Designing a helical minibinder against the Dorea regulator ImmR

A binder for the HTH-type transcriptional regulator ImmR from Dorea must cover a chemically mixed surface, where isoleucines, leucines and aromatic rings lie among charged side chains and exposed backbone. The problem is to bury the nonpolar groups without leaving their polar neighbours short of partners.

Target sequence: MDYKELGNRVREARTIYGITQSNLAERVGCSVQHISHIETGHTKASLPLLVKIANTLHVSVDYLLQDSLEENSSELSISIEVRSEKEKALIYSIVDGLRKGLDNFE

The starting binder has 72 residues, forming a short loop and two helices: DPDADLSPESRSLFRRLMNFLYKVHFVEKSKIRRAGRQGMSPEEVRRRERKLIEILHNTRERARRRLREMDQ

In silico complex, binder last:
Amino acid sequence: MDYKELGNRVREARTIYGITQSNLAERVGCSVQHISHIETGHTKASLPLLVKIANTLHVSVDYLLQDSLEENSSELSISIEVRSEKEKALIYSIVDGLRKGLDNFE
Amino acid sequence: DPDADLSPESRSLFRRLMNFLYKVHFVEKSKIRRAGRQGMSPEEVRRRERKLIEILHNTRERARRRLREMDQ
């Protein structure tokens, strides 16, 4: 298990989700120092804590463990379920903005 | 807390959008890492990885703002 890469993935997911280490620690029931040590790989996250982190960030455990898994997911599907026309308009606006951001980034 | 004050419908969409953003992160980071193996400098790899996170975070912020406005 590569705990340094796992910790980096936790930090990346937390940053994308948009909460602080302190807020994550509060939500999963541990100290902020414990979260910091997990994110740097100094502490091995227990499986129960890792599940709480994943649930809090709405990320799969597979995403957090990706660098320790040998499977290459060439079949990864990237899509968003649309449940109404109101949702469709919002999704279209968000995805368009993301695409423009990604295009300008290179 | 990004989804704490969202309606159940908006929270459902927000979580679907988060899953989408995590998948985009996976795919785009893989492309950057591949470019690194093909000769892109380590510094440029790190710069692009940092910028990718910034873009995704900003997208999440915009999505959350729009959903809060829709709930109003």

All structures and binding outcomes here are predicted by computer, and none is measured. Each variant is made from the reference, the best design so far, and its substitutions are carried forward only if it ranks better. Substitutions always refer to the binder.

1. The variant with p.Leu17Ile in helix 1 and p.Lys51Tyr in helix 2 ranks about level with the starting design. Either side chain at position 17 only grazes the target, and the tyrosine rests on target Phe105 as the lysine does. The aromatic ring brings no evident advantage.

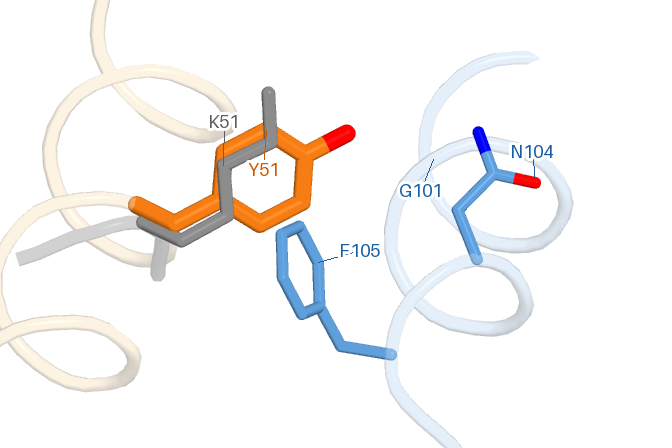
The p.Lys51Tyr site near target Gly101, Asn104 and Phe105, with the old side chain gray, the new one orange and target residues blue. These views use one predicted model apiece and draw its polar contacts as dashes; the discussion ignores those that don't recur across predictions.

2. Predicted affinity increases with p.Ser12Asp and p.Lys23Gln, both in helix 1. Aspartate turns a hydrogen bond with target Arg83 into a salt bridge, although it sits near the like charge of target Glu87. Glutamine keeps the lysine's packing on target Leu76 and Ile78 but hydrogen-bonds to the backbone of Ser79 instead of Ser77. Either change could be responsible, and both enter the reference.

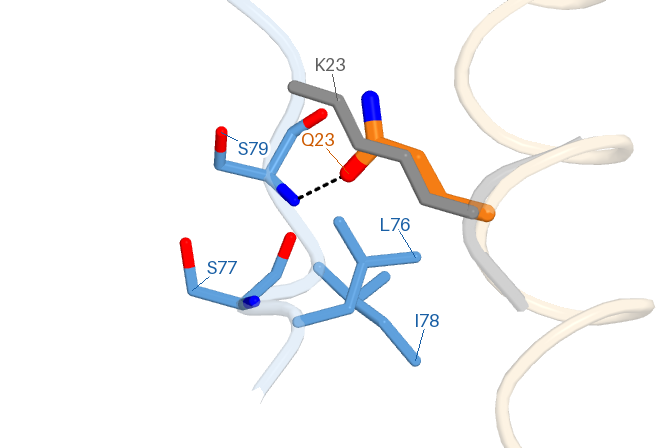
The p.Lys23Gln site with target Leu76, Ser77, Ile78 and Ser79.

3. Combining p.His25Tyr and p.Val27Asp in helix 1 gives a variant that ranks worse. Tyrosine trades the histidine's hydrogen bond to target Tyr63 for one to Glu12. Aspartate puts a carboxylate against target Ile78, where valine offers a nonpolar match. Both are plausible costs.

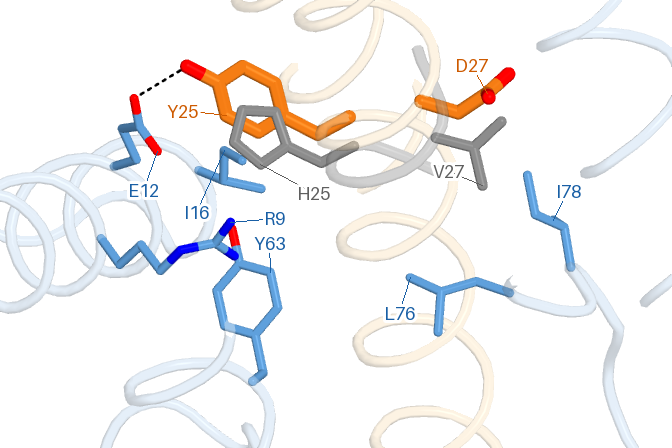
Substitutions p.His25Tyr and p.Val27Asp among target Glu12, Ile16, Tyr63 and Ile78.

4. Together, p.Tyr22Ala, p.Gln23Arg and p.Arg66Ala are predicted to diminish binding. Binder Tyr22 packs against target Ala13, Ile16, Val59 and Tyr63 and bonds to the Leu57 backbone, whereas alanine reaches only Tyr63. The other substitutions remove hydrogen bonds to the target's Ser79 backbone and to Ser93, so the loss cannot be assigned to one site.

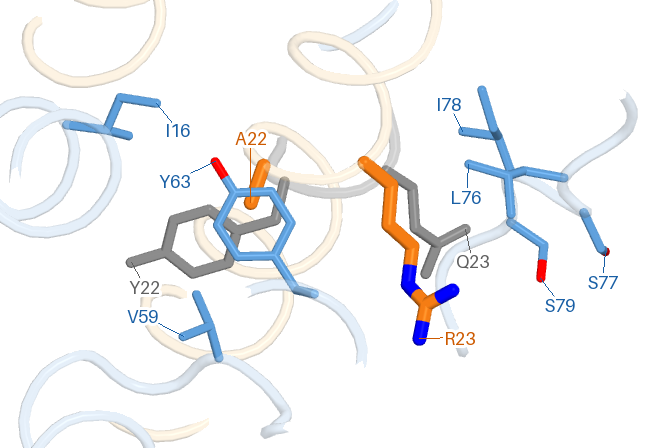
Substitutions p.Tyr22Ala and p.Gln23Arg with target Ile16, Val59, Tyr63, Ile78 and Ser79.

5. With p.Ala35Lys, predicted affinity is essentially unchanged. Neither residue at this helix 1 position makes lasting contact with the target, which probably explains the tolerance.

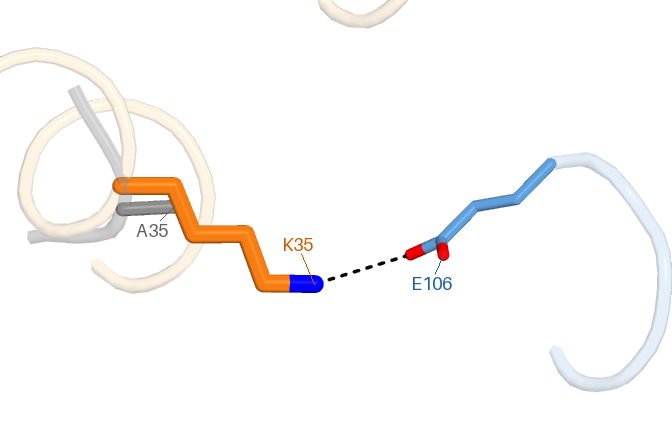
The p.Ala35Lys site and target Glu106.

6. The pair p.Leu17Lys and p.His57Ile is predicted to bind far worse. Lysine leaves the leucine's partner, target Ile80, and forms a salt bridge with Glu87 while lying against Leu90 and Ile91. Binder Asp12 loses its bridge to target Arg83, and isoleucine gives up the histidine's bond to the target Thr15 backbone. Charge in a nonpolar patch may be costly, but the lysine is not tested alone.

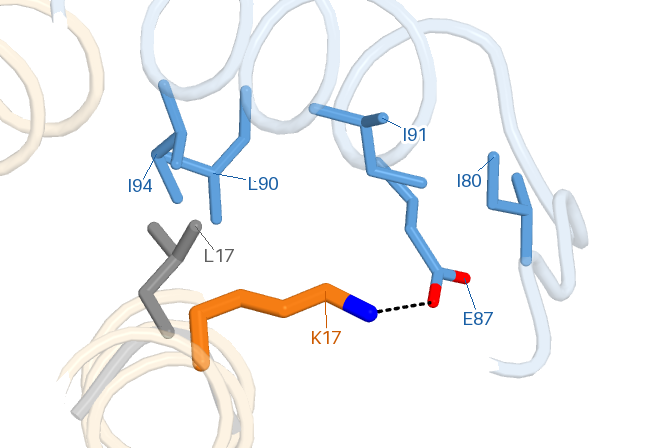
The p.Leu17Lys site with target Ile80, Glu87, Leu90, Ile91 and Ile94.

7. Substitution p.Ile32Leu leaves the ranking much as it is. Both isomers reach from helix 1 to target Phe105, suggesting that this contact is indifferent to where the side chain branches.

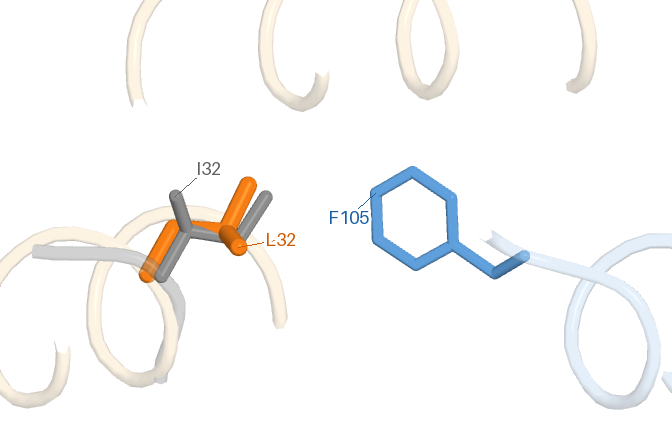
The p.Ile32Leu site beside target Phe105.

8. Predicted affinity decreases with p.His25Gln, p.Lys51Arg and p.Leu56Phe. Glutamine loses the histidine's bond to target Tyr63 and most of its packing on Glu12 and Ile16. Phenylalanine contacts target Leu98 in place of Ile16, while arginine stays on Phe105. Poorer coverage of target Ile16 is a possible cause.

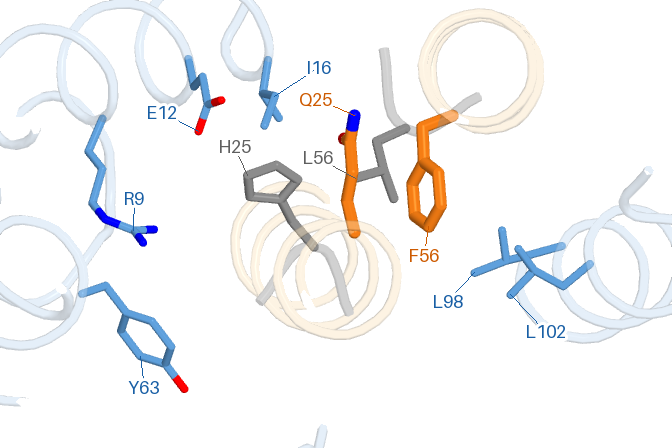
Substitutions p.His25Gln and p.Leu56Phe with target Glu12, Ile16, Tyr63 and Leu98.

9. On its own, p.His57Ala in helix 2 ranks far better and becomes the reference. Histidine hydrogen-bonds to the backbone of target Thr15, whereas alanine merely brushes Thr15 and Ile16. Binder Phe14 gains packing on target Tyr17, but the contacts hardly explain so large an effect. A small, helix-favoring residue may let the binder settle more comfortably; the bulkier isoleucine of variant 6 came with a second change and cannot settle the question.

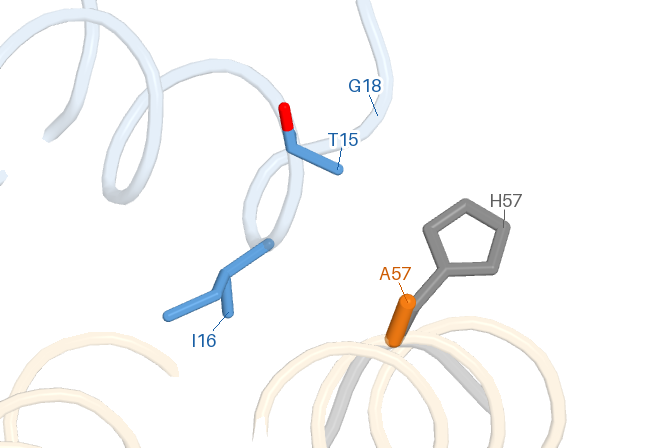
The p.His57Ala site with target Thr15, Ile16 and Gly18.

10. Substitutions p.Asp3Glu, p.Phe26Gly and p.Ser30Arg are together predicted to boost binding. In the opening loop, the longer glutamate keeps a hydrogen bond to target Tyr17 and adds one to His58. Glycine surrenders most of the phenylalanine's packing on target Tyr63, Gln66 and Leu76. Arginine, unlike serine, reaches target Glu71, Leu76 and the Ser74 backbone. Binder Lys29 and Arg34 also gain salt bridges to target Asp67 and Glu71. All three substitutions join the reference, with their separate contributions unresolved.

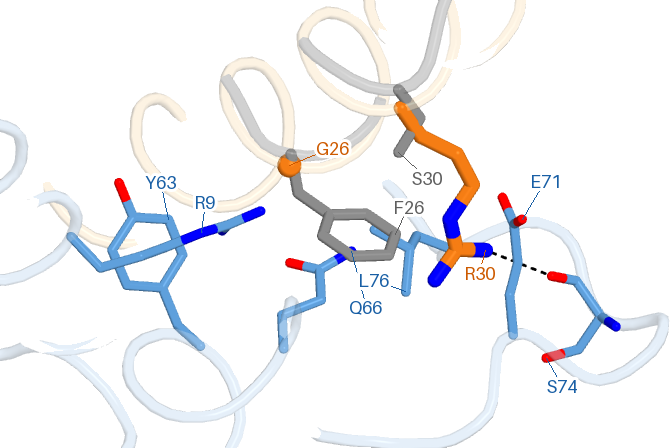
Substitutions p.Phe26Gly and p.Ser30Arg with target Tyr63, Gln66, Glu71, Ser74 and Leu76.

11. Little changes in predicted affinity with p.Leu13Ile and p.Phe20Tyr. Isoleucine preserves packing on target Glu87 and Ile91. Tyrosine keeps the ring against target Ile78, Ile80 and Val95 and adds Ser79 and Leu98. Both helix 1 positions seem to accept close chemical relatives.

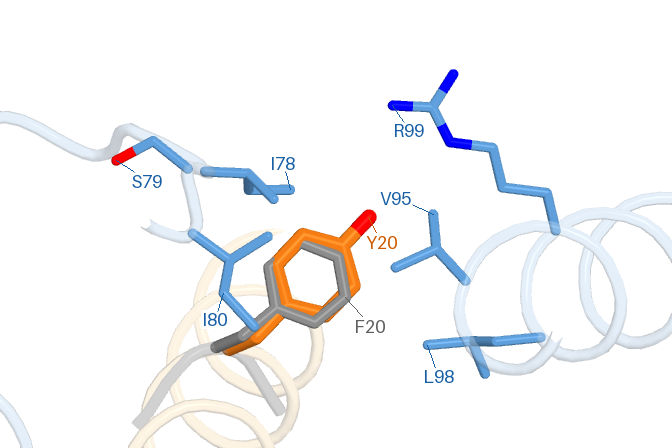
The p.Phe20Tyr site with target Ile78, Ser79, Ile80, Val95 and Leu98.

12. A variant carrying p.Glu3Asp, p.His25Tyr and p.Gly26Met ranks far worse. Aspartate retains the bond to target His58 but loses Tyr17. Tyrosine again bonds to target Glu12 instead of Tyr63. Methionine packs on target Tyr63 and Gln66, while binder Lys29 and Arg30 lose contacts with target Asp67 and Glu71. Added bulk at positions 25 and 26 may disturb this stretch of the interface.

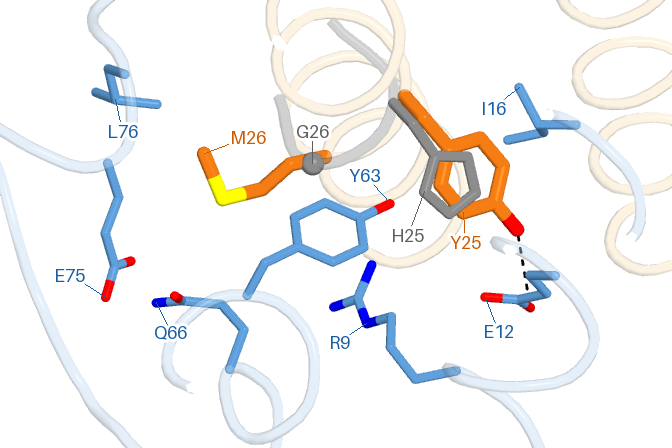
Substitutions p.His25Tyr and p.Gly26Met with target Glu12, Ile16, Tyr63 and Gln66.

13. The single substitution p.Leu13Glu is predicted to bind worse. Packing on target Ile91 disappears, and the new carboxylate lies against target Glu87. Charge repulsion and lost nonpolar contact are the likely reasons, consistent with the tolerance for isoleucine here.

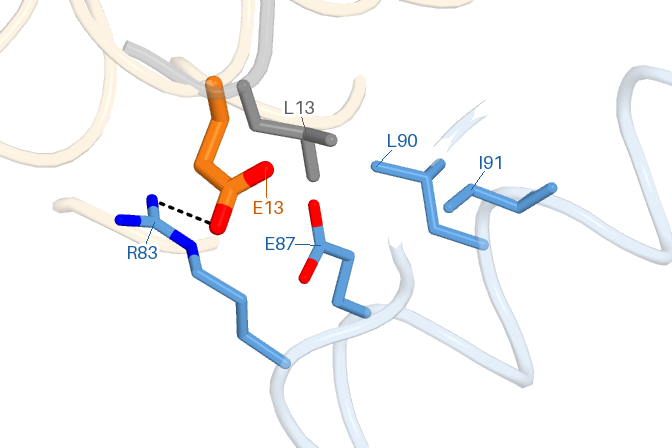
The p.Leu13Glu site with target Arg83, Glu87, Leu90 and Ile91.

14. With p.Arg15Trp and p.Ala63Met, the ranking holds roughly steady. Tryptophan exchanges the arginine's hydrogen bond to target His58 for broader packing on Tyr17 and His58. Methionine, in helix 2, meets target Ile94 just as alanine does. The extra bulk yields no net predicted gain.

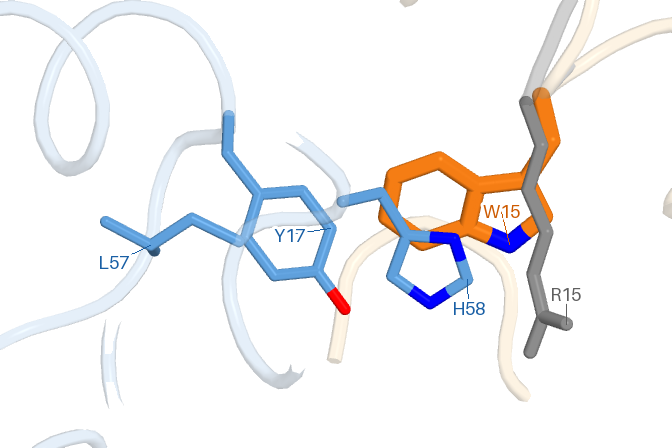
The p.Arg15Trp site with target Tyr17, Leu57 and His58.

15. Substitution p.Arg30Gln makes no appreciable difference to predicted affinity. Glutamine only skims target Leu76, giving up the arginine's contacts with Glu71 and Ser74, and nearby salt bridges to target Asp67 and Glu71 vanish. These contacts therefore seem dispensable, and the arginine is unlikely to account alone for the gain in variant 10.

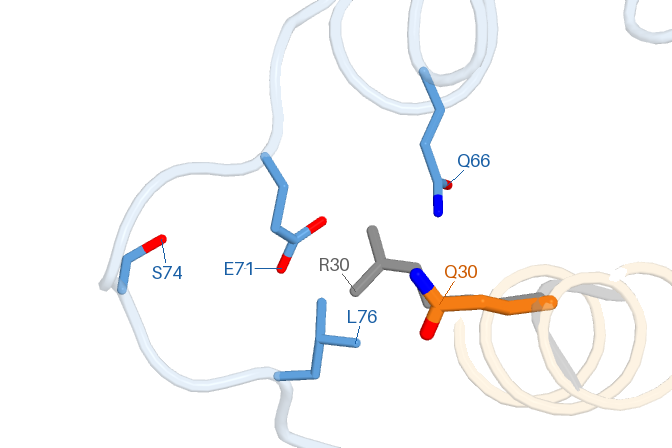
The p.Arg30Gln site with target Gln66, Glu71, Ser74 and Leu76.

16. Predicted affinity decreases when p.Leu13Tyr, p.Glu28Val and p.Arg60Met are combined. Tyrosine contacts target Leu90 in place of Ile91, and valine scarcely reaches the glutamate's partner, target Leu102. Methionine packs on target Ile16 but cannot reproduce the arginine's hydrogen bonds to the backbone of Thr15, Ile16 and Tyr17. Losing those bonds at the end of a target helix is a plausible, though not isolated, cause.

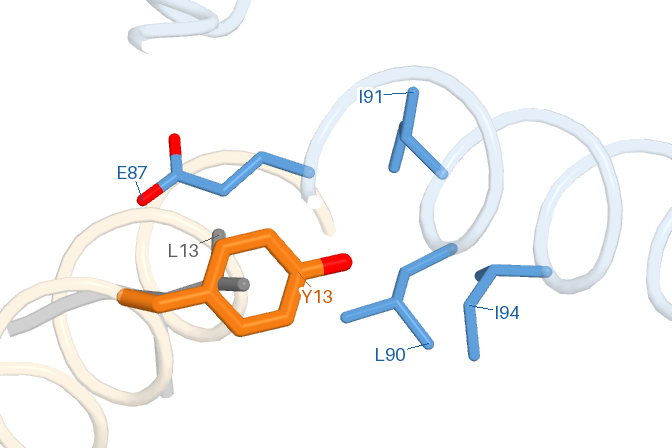
The p.Leu13Tyr site with target Glu87, Leu90, Ile91 and Ile94.

17. The combination of p.Tyr22Trp, p.Arg47Ile and p.Ile53Tyr ranks worse. Tryptophan covers much the same surface as binder Tyr22 but lacks its bonds to the backbone of target Ala13 and Leu57. The new tyrosine at 53 loses packing on target Thr15, and position 47 stays clear of the target. Read alongside variant 4, this suggests that position 22 benefits from both a ring and a hydroxyl.

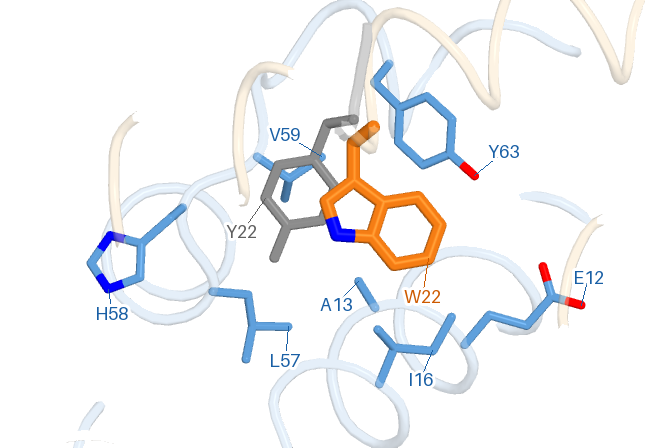
The p.Tyr22Trp site with target Ala13, Ile16, Leu57, Val59 and Tyr63.

18. In helix 2, p.Ile53His, p.Leu56Tyr and p.Arg66Phe are predicted to diminish binding greatly. Histidine gains a hydrogen bond to target Thr15 but loses packing on Glu12. Tyrosine keeps the leucine's partners, target Ile16 and Leu98, and phenylalanine trades a bond to target Ser93 for packing on Ile94. Binder Gln23 and Val24 also lose contacts, so the rings may crowd the interface, although the contacts leave the size of the drop unexplained.

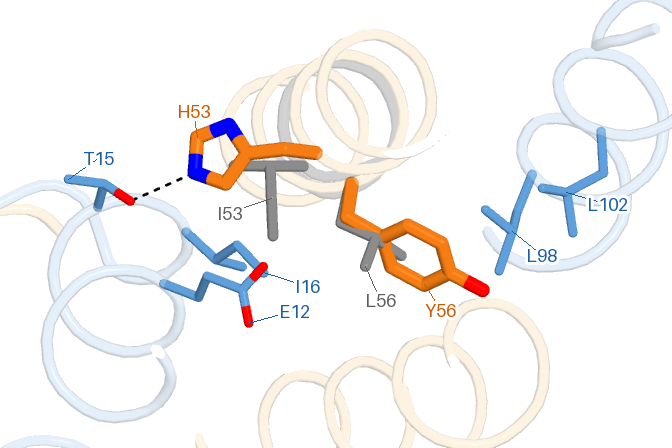
Substitutions p.Ile53His and p.Leu56Tyr with target Glu12, Thr15, Ile16 and Leu98.

The best design is variant 10, which carries p.Asp3Glu, p.Ser12Asp, p.Lys23Gln, p.Phe26Gly, p.Ser30Arg and p.His57Ala. It ranks far better than the starting design, and its interface is predicted with confidence.

Final sequence: DPEADLSPESRDLFRRLMNFLYQVHGVEKRKIRRAGRQGMSPEEVRRRERKLIEILANTRERARRRLREMDQ

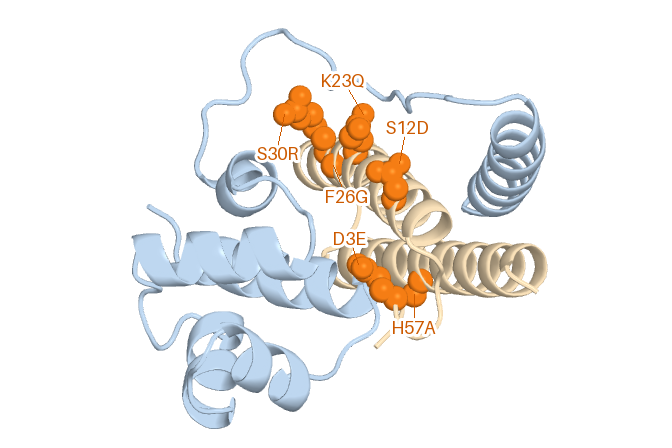
The whole final complex, with the target pale blue, the binder pale orange and side chains that differ from the start as orange spheres.

For this target, the predictions favor a nonpolar core supported by well-placed hydrogen bonds. On the binder, that means leucine or isoleucine at 13 against target Ile91, an aromatic ring at 20 against target Ile78, Ile80 and Val95, and aliphatic residues at 53 and 56 around target Ile16. Binder Tyr22 and Arg60 bond to the target backbone, and binder His25 to target Tyr63. Every variant replacing one of these three ranks worse, though always with other substitutions present.

Alanine at binder position 57 gives the clearest individual predicted gain. Asp12 with Gln23, and Glu3 with Gly26 and Arg30, are favored as groups, while binder positions 30, 32 and 35 tolerate the changes tried. The predictions argue against an acid at binder position 13 and, less directly, against charges at 17 and 27 or rings at 53 and 56. An added salt bridge or hydrogen bond is not by itself a reliable sign of better predicted binding.